# Mutating an antibody Fv against a bacterial DUF192 protein

The target was a bacterial DUF192 domain-containing protein, and the binder was an antibody Fv. Every structure and binding outcome here came from computation, not from experiment.

Target sequence: MLFIYPQEQNLSFWMKNTKIPLSIAFINSEEIITQIDSMTPYSLMSHTSKEKVKYALEMEQGWFSKNGIEVGNKVDLSPEIRSLKTE

Starting design: VH: QVKLQQSGAEFVKAGASVKLSCKTSGYTFSSYYVHWVKQSPGQGLEWIGEILFEYGKTNYNQKFKGKATLTVDKSSSTAYMHLNSLTSEDSAVYYCTSYYDFKASWGQGTTVTVSS VL: DIELTQSPLSLPVSLGDQASISCTSSQSLLASNGDTILHWYLQKPGQSPKLLIYTVSNRASGVPDRFSGSGSGTDFTLKISRVEAADLGIYFCSQGLTPNETFGGGTKLEIK

A model of the two together, with the target as the first chain:
Amino acid sequence: MLFIYPQEQNLSFWMKNTKIPLSIAFINSEEIITQIDSMTPYSLMSHTSKEKVKYALEMEQGWFSKNGIEVGNKVDLSPEIRSLKTE
Amino acid sequence: QVKLQQSGAEFVKAGASVKLSCKTSGYTFSSYYVHWVKQSPGQGLEWIGEILFEYGKTNYNQKFKGKATLTVDKSSSTAYMHLNSLTSEDSAVYYCTSYYDFKASWGQGTTVTVSS
Amino acid sequence: DIELTQSPLSLPVSLGDQASISCTSSQSLLASNGDTILHWYLQKPGQSPKLLIYTVSNRASGVPDRFSGSGSGTDFTLKISRVEAADLGIYFCSQGLTPNETFGGGTKLEIK
Repeated sequence: MLFIYPQEQNLSFWMKNTKIPLSIAFINSEEIITQIDSMTPYSLMSHTSKEKVKYALEMEQGWFSKNGIEVGNKVDLSPEIRSLKTE
Repeated sequence: QVKLQQSGAEFVKAGASVKLSCKTSGYTFSSYYVHWVKQSPGQGLEWIGEILFEYGKTNYNQKFKGKATLTVDKSSSTAYMHLNSLTSEDSAVYYCTSYYDFKASWGQGTTVTVSS
Repeated sequence: DIELTQSPLSLPVSLGDQASISCTSSQSLLASNGDTILHWYLQKPGQSPKLLIYTVSNRASGVPDRFSGSGSGTDFTLKISRVEAADLGIYFCSQGLTPNETFGGGTKLEIK
């Protein structure tokens, strides 16, 4: 799932919605991944971006590694961003 | 049924080091964190840091960087905390904790007593 | 670090009384995806802390409904409607929003 915020900020995500382990990528306004965290289902702890970011992308645990995606990679969010223009 | 079983009490001299253990069980996945918390007499609870069991990735409270080192051994399902250069201020009960399924699992605590 | 301030430090009660414990945060504990990451624990003598309430108002499994949590903004309250002997001990609030989990200083619930 992709989360989009109007401005760069420190984002905090709490794992409340699925029973499977997820990973989250924090992504800045230049579409660069600044952080990837592993998340435990229904944990009492949130995951907070260390840098200011504009997007967060949740995937199944291992998805980033399986696809060779690491911190510092640029991702193409343009199709999703163009379809989600703030109106 | 997540369970955390900690090692026994430690009585050590100032300047020594100690390695505390926390055996985990009851997880059905490997992406879980073990946290460590210090409880000093009269000072309450302080978070020391966390380690992601699957990959050994750590995150420390800046206050405990250089004092505490967190590791894991996946083959024995055990997390460790190494405390170096012990002083009387390190005398405390140390807990390992883990959070899953809207539950907080705490080990029984390990008392470390540092003689000066 | 997010500072949590509890009051009172000691709360003497009679059995059957209502008890109320306050926790104030130095900043918002609201996560970006909607919940407020404030929890309550009870530590009985000689035991490790046990979770009572998570995310302000949700009772942990097996916790009696005489325990309730509430709050908004930075101010939070734990209430016990009818104190029993098993409820005596030290209560802590905690926040799990930032990487440094932090705890309140504790409130000792004890008999008058």

Residues were numbered sequentially along each chain, without an antibody numbering scheme.

In the starting model, light-chain CDR-L1 lay along the target strand from Leu11 to Phe13 and reached Trp14 and Lys16 in the following loop. CDR-L3 hydrogen-bonded to target Ser46 and Thr48. Heavy-chain CDR-H3 made backbone hydrogen bonds with target Pro41 and Tyr42, while CDR-H1 and CDR-H2 covered the area around target Ser38, Thr40 and Gln61. Both chains packed against target Leu44 and Met45.

## Mutant 1

Light-chain Asn33Gln, Gly96Ala and Leu97Phe together outperformed the starting design in silico. Gln33 kept the hydrogen bond to the backbone of target Trp14, though it gave up packing on that residue and a bond to Lys16. Ala96 added packing on target Met45, and Phe97 extended its packing from target Ser12 to Thr48. The added nonpolar contact may have helped, but no single mutation could be credited. All three were carried forward.

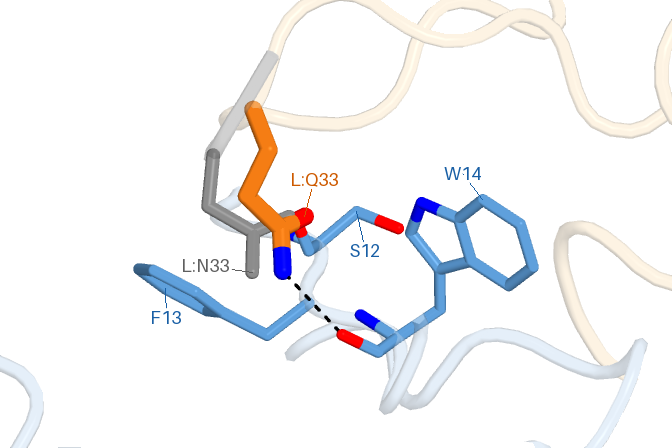
Light-chain Asn33Gln beside target Ser12, Phe13 and Trp14, with the old side chain gray, the new one orange and target residues blue. Dashes in these pictures mark polar contacts in a single prediction; only those that persist from model to model count as bonds in the text.

## Mutant 2

With heavy-chain Asn59Tyr and Lys103Gln and light-chain Ser32Tyr, computed binding fell sharply from the best design so far. Tyr59 found a contact with target Lys50, and Gln103, like the lysine, only grazed target Leu44. Tyr32 reached target Phe3 but lost the serine's side-chain hydrogen bond to the Ser12 backbone. That loss was a plausible cause, although the three mutations were not separated.

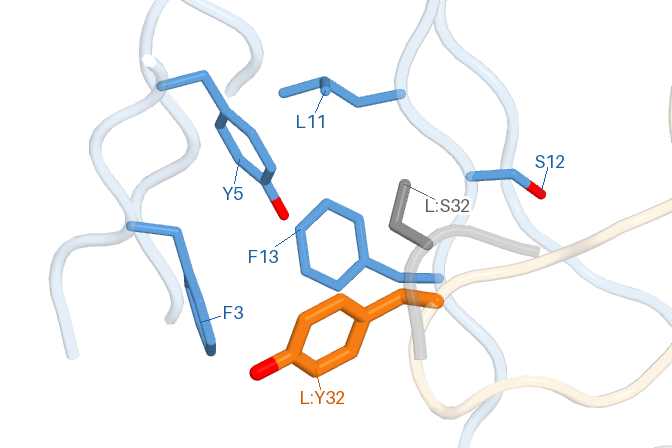
Light-chain Ser32Tyr near target Phe3, Ser12 and Phe13.

## Mutant 3

Light-chain Ser32Asn raised computed binding and was kept. Asparagine preserved both of the serine's hydrogen bonds to the backbone of target Ser12, and it packed on Leu11 and Ser12 as well as Phe13. A short amide probably suited this strand because it filled more space while still pairing with an exposed backbone group.

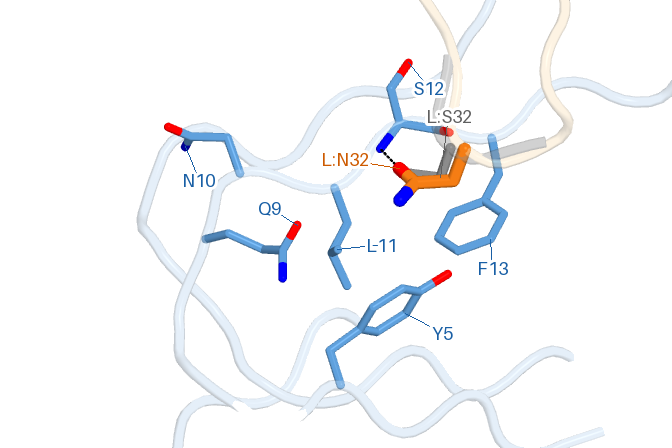
Light-chain Ser32Asn along target Leu11, Ser12 and Phe13.

## Mutant 4

Light-chain Gln33Arg underperformed the best design so far by a wide margin in silico. Arginine packed on target Phe3 and Phe13 but dropped the glutamine's hydrogen bond to the Trp14 backbone. Light-chain Asp35 also lost its bond to that tryptophan. The longer side chain seemed unable to replace the amide, and its positive charge may have been unwelcome near target Lys16.

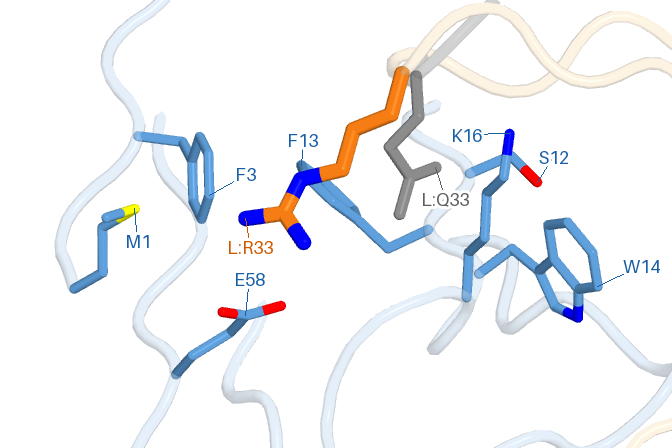
Light-chain Gln33Arg among target Phe3, Phe13, Trp14 and Lys16.

## Mutant 5

Computed binding went down steeply with light-chain Ile37Phe. Isoleucine had packed on target Trp14 and Ser46, and the ring added Leu44 and Met45. Elsewhere, however, heavy-chain Ser31 lost its hydrogen bond to target Thr40, and heavy-chain Phe102 came off target Leu44. A rigid ring in this central position may have pushed the surrounding contacts out of place.

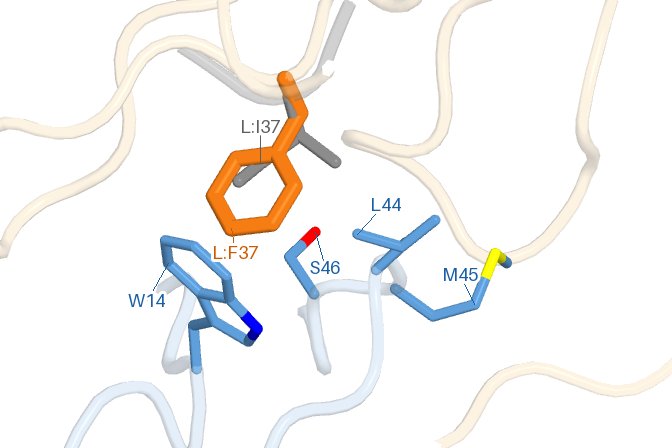
Light-chain Ile37Phe with target Trp14, Leu44, Met45 and Ser46.

## Mutant 6

The light-chain Asn32Met mutant fell far short of the best design so far in silico. Methionine retained the packing on target Leu11, Ser12 and Phe13 and added Tyr5, but it could not make the side-chain hydrogen bond to the Ser12 backbone. Extra packing apparently did not repay the loss of that bond.

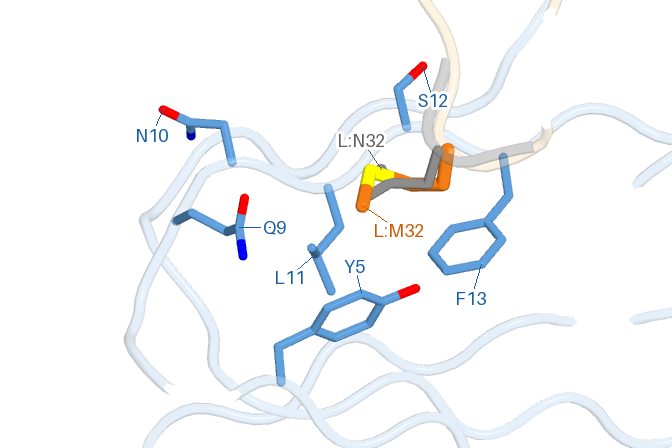
Light-chain Asn32Met beside target Tyr5, Leu11, Ser12 and Phe13.

## Mutant 7

Light-chain Ile37Tyr caused a large drop in computed binding. The complex could not be modelled with confidence, so no new contacts could be assigned. Given the phenylalanine result, an aromatic ring was probably a poor fit where isoleucine had touched target Trp14 and Ser46.

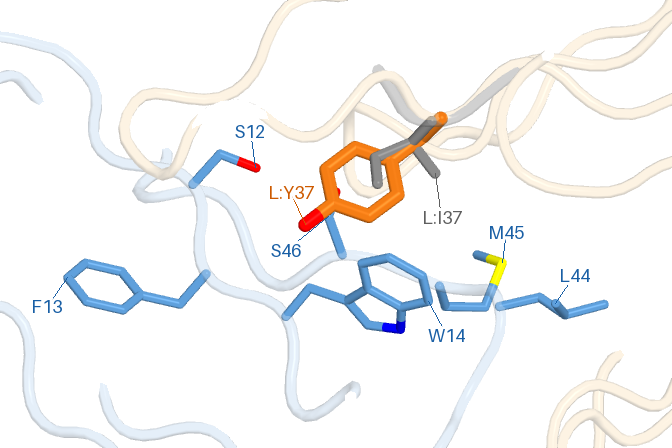
Light-chain Ile37Tyr with target Trp14, Leu44, Met45 and Ser46.

## Mutant 8

With light-chain Thr98Asn, the design underperformed in silico. Threonine had packed on target Thr48, whereas asparagine packed on Met45 and made a backbone hydrogen bond with Ser46. The exchange suggested a shift in CDR-L3, with the Thr48 contact perhaps worth more than its replacements.

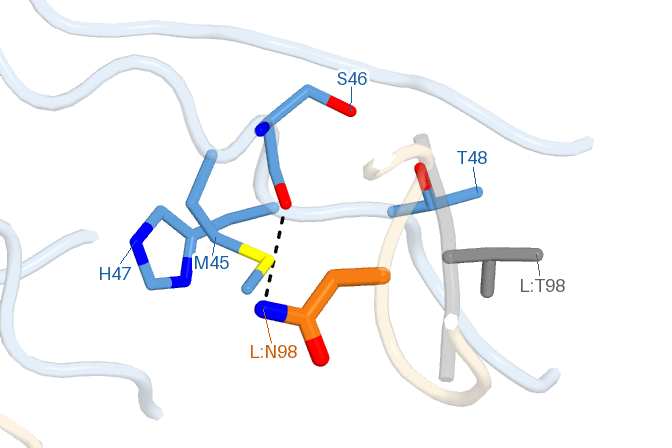
Light-chain Thr98Asn near target Met45, Ser46 and Thr48.

## Mutant 9

Heavy-chain Ser31Tyr and Tyr100Phe, combined with light-chain Asn32Glu, lowered computed binding greatly. Tyr31 exchanged a hydrogen bond to target Gln61 for packing, and position 100 remained in only faint contact. Glu32 bonded to target Tyr5 but lost the side-chain bond to the Ser12 backbone. A carboxylate cannot donate a hydrogen bond as serine and asparagine can, which may have mattered, though the heavy-chain mutations could also have contributed.

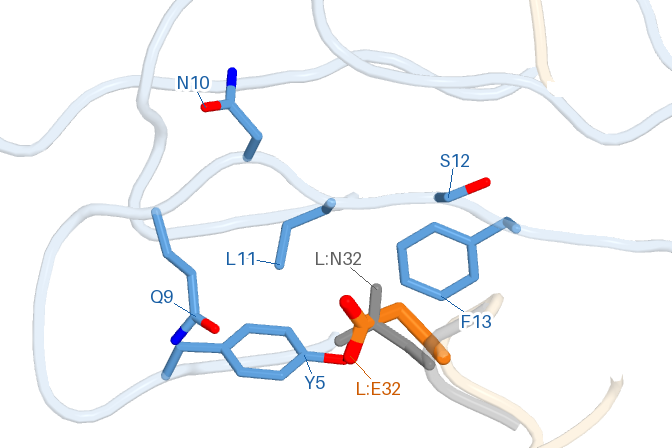
Light-chain Asn32Glu beside target Tyr5, Leu11, Ser12 and Phe13.

## Mutant 10

Heavy-chain Leu52Phe outperformed the best design so far in silico and was carried forward. Leucine in this CDR-H2 position had packed only on target Ser38, while phenylalanine also reached Gln61. Heavy-chain Phe29 lost its contact with target Pro21, but the broader ring likely compensated by covering more of the target surface.

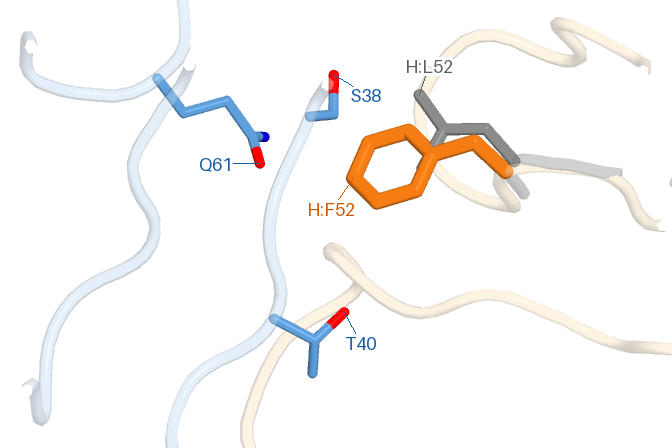
Heavy-chain Leu52Phe with target Ser38, Thr40 and Gln61.

## Mutant 11

Light-chain Asp35Trp sent computed binding far down. Tryptophan still packed on target Trp14 and Lys16, but the aspartate's hydrogen bond to Trp14 and salt bridge with Lys16 both disappeared. This site appeared to need the polar pairing of a carboxylate more than a large aromatic surface.

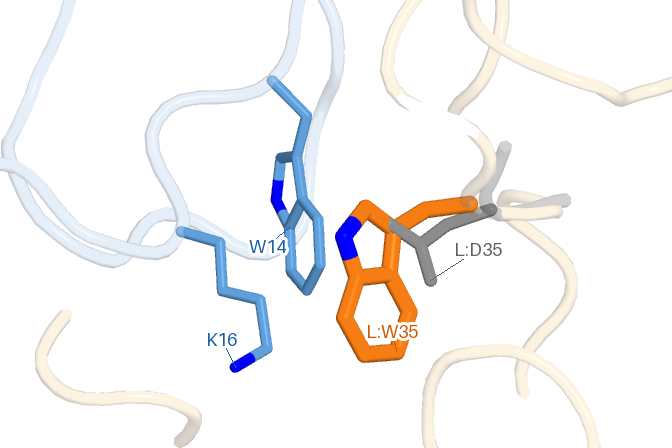
Light-chain Asp35Trp against target Trp14 and Lys16.

## Mutant 12

A mutant carrying heavy-chain Tyr32Trp and light-chain Ala96Pro and Phe97Leu underperformed markedly in silico. Trp32 stayed at the fringe of target Thr40, and Pro96 kept the alanine's contacts. Leu97 lost the packing on target Thr48 and a backbone hydrogen bond to Ser46, while light-chain Thr98 also left Thr48. A looser CDR-L3 was a possible explanation, but no one mutation could be blamed.

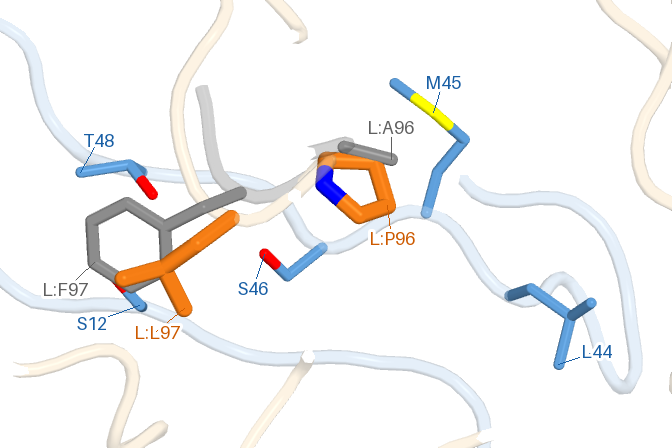
Light-chain Phe97Leu and Ala96Pro near target Ser12, Met45, Ser46 and Thr48.

## Mutant 13

Computed binding dropped heavily with heavy-chain Tyr33Asn plus light-chain Gln33Met and Thr98Glu. Heavy-chain Tyr33 had hydrogen-bonded to the backbone of target Ser38 and packed on Ser38, Met45 and His47. Asparagine replaced all this with a bond to target Thr40. Light-chain Met33 lost the bond to the target Trp14 backbone, and Glu98 hardly reached target Thr48. Any of these losses could have contributed.

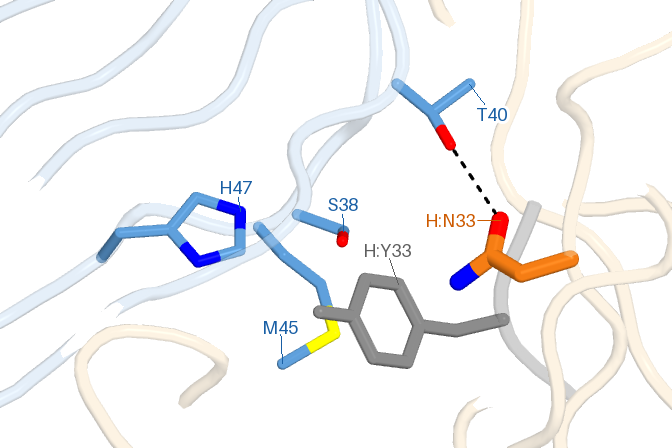
Heavy-chain Tyr33Asn among target Ser38, Thr40, Met45 and His47.

## Mutant 14

Light-chain Ala31Phe left the design far behind the best design so far in silico. The ring kept the alanine's contact with target Ser12 and added Thr48. Next to it, light-chain Asn32 lost its backbone-to-backbone bond with target Ser12 and its packing on Ser12 and Phe13. The added bulk probably levered CDR-L1 away from the strand.

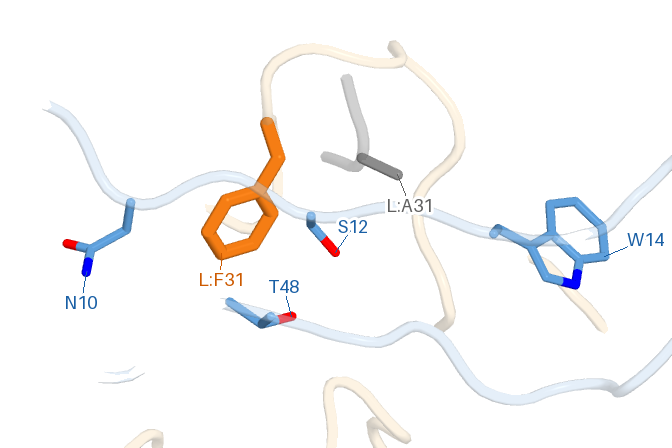
Light-chain Ala31Phe with target Ser12 and Thr48.

## Mutant 15

For light-chain Thr98Pro, computed binding went down substantially. Proline packed on target Met45 and Ser46 in place of Thr48, and light-chain Ala31 and Ile37 lost their respective contacts with target Ser12 and Ser46. As with asparagine, the position left Thr48, and proline's constrained backbone may have reshaped the loop further.

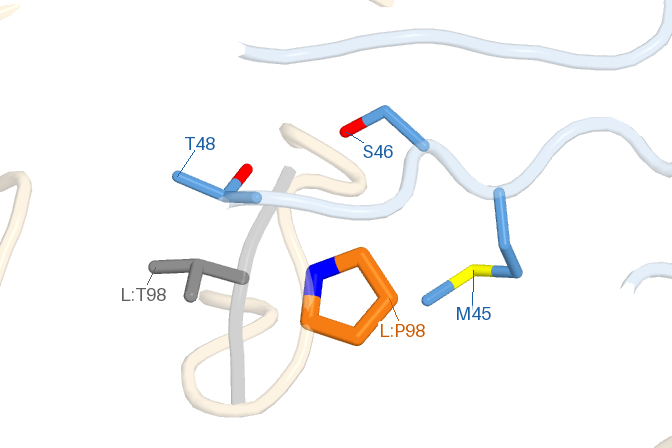
Light-chain Thr98Pro beside target Met45, Ser46 and Thr48.

## Mutant 16

Heavy-chain Phe102Leu with light-chain Ile37Met and Thr98Asn left computed binding about level, and the mutations were not adopted. Leu102 lost target Lys16 but held Trp14, Tyr42 and Leu44. Met37 reached the same target residues as Phe37 had, perhaps fitting more easily because it was flexible. Asn98 made only marginal contact. Since Thr98Asn alone had lowered computed binding, the other mutations may have offset it, though neither was tested singly.

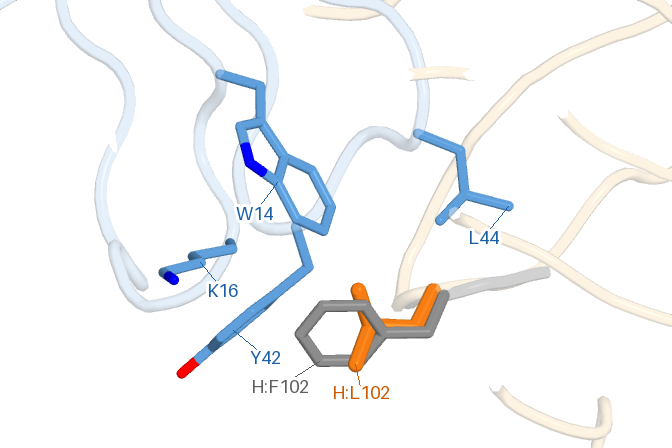
Heavy-chain Phe102Leu among target Trp14, Lys16, Tyr42 and Leu44.

## Mutant 17

Light-chain Phe97Thr underperformed severely in silico. Threonine made hydrogen bonds to target Ser46 and Thr48 but gave up the ring's packing on Ser12 and Thr48. Light-chain Ala31 and Thr98 also lost contact with those two residues, respectively. Despite its polar surroundings, this position seemed to favor a large nonpolar side chain.

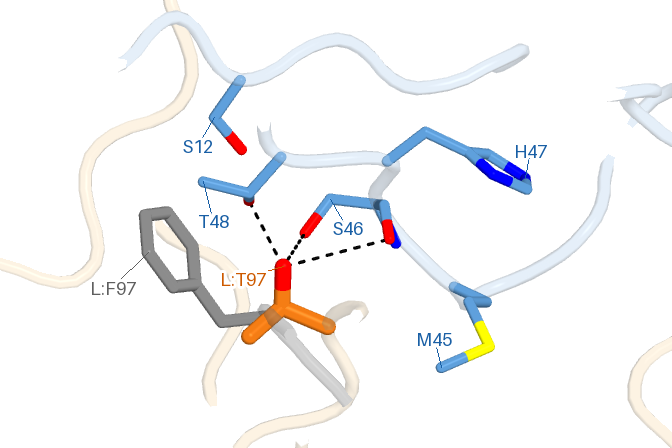
Light-chain Phe97Thr near target Ser12, Ser46 and Thr48.

## The best design

Mutant 10 was the best overall. It carried heavy-chain Leu52Phe and light-chain Ser32Asn, Asn33Gln, Gly96Ala and Leu97Phe. It far outperformed the starting design in silico, and its interface was predicted with confidence.

Final design: VH: QVKLQQSGAEFVKAGASVKLSCKTSGYTFSSYYVHWVKQSPGQGLEWIGEIFFEYGKTNYNQKFKGKATLTVDKSSSTAYMHLNSLTSEDSAVYYCTSYYDFKASWGQGTTVTVSS VL: DIELTQSPLSLPVSLGDQASISCTSSQSLLANQGDTILHWYLQKPGQSPKLLIYTVSNRASGVPDRFSGSGSGTDFTLKISRVEAADLGIYFCSQAFTPNETFGGGTKLEIK

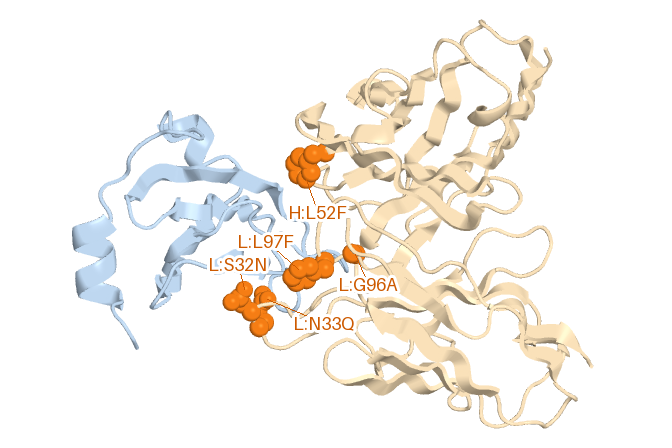
The whole final complex, with the target pale blue, the binder pale orange and side chains that differ from the start shown as orange spheres.

## What the predictions favored against this target

Along target Ser12 to Lys16, the predictions favored a close-fitting, largely polar CDR-L1. On the light chain, that meant a small residue at 31, asparagine at 32 to bond with the Ser12 backbone, an amide at 33 for the Trp14 backbone, and aspartate at 35 to pair with Lys16. Light-chain 37 suited an aliphatic side chain.

Around target Met45 to Thr48, the favored light-chain combination was Ala96, Phe97 and Thr98, which joined packing to backbone hydrogen bonds. On the heavy chain, the predictions preferred phenylalanine at 52, spanning target Ser38 and Gln61. Heavy-chain Tyr33 and a hydrophobic residue at 102 also made broad contacts, though both were changed only alongside other mutations.

The predictions argued against aromatic rings at light-chain 31, 35 and 37, proline at 98, a small polar residue at 97, and side chains at 32 or 33 that gave up the bonds to the target backbone. A larger residue was favored where it added contact while leaving the neighboring hydrogen bonds largely intact.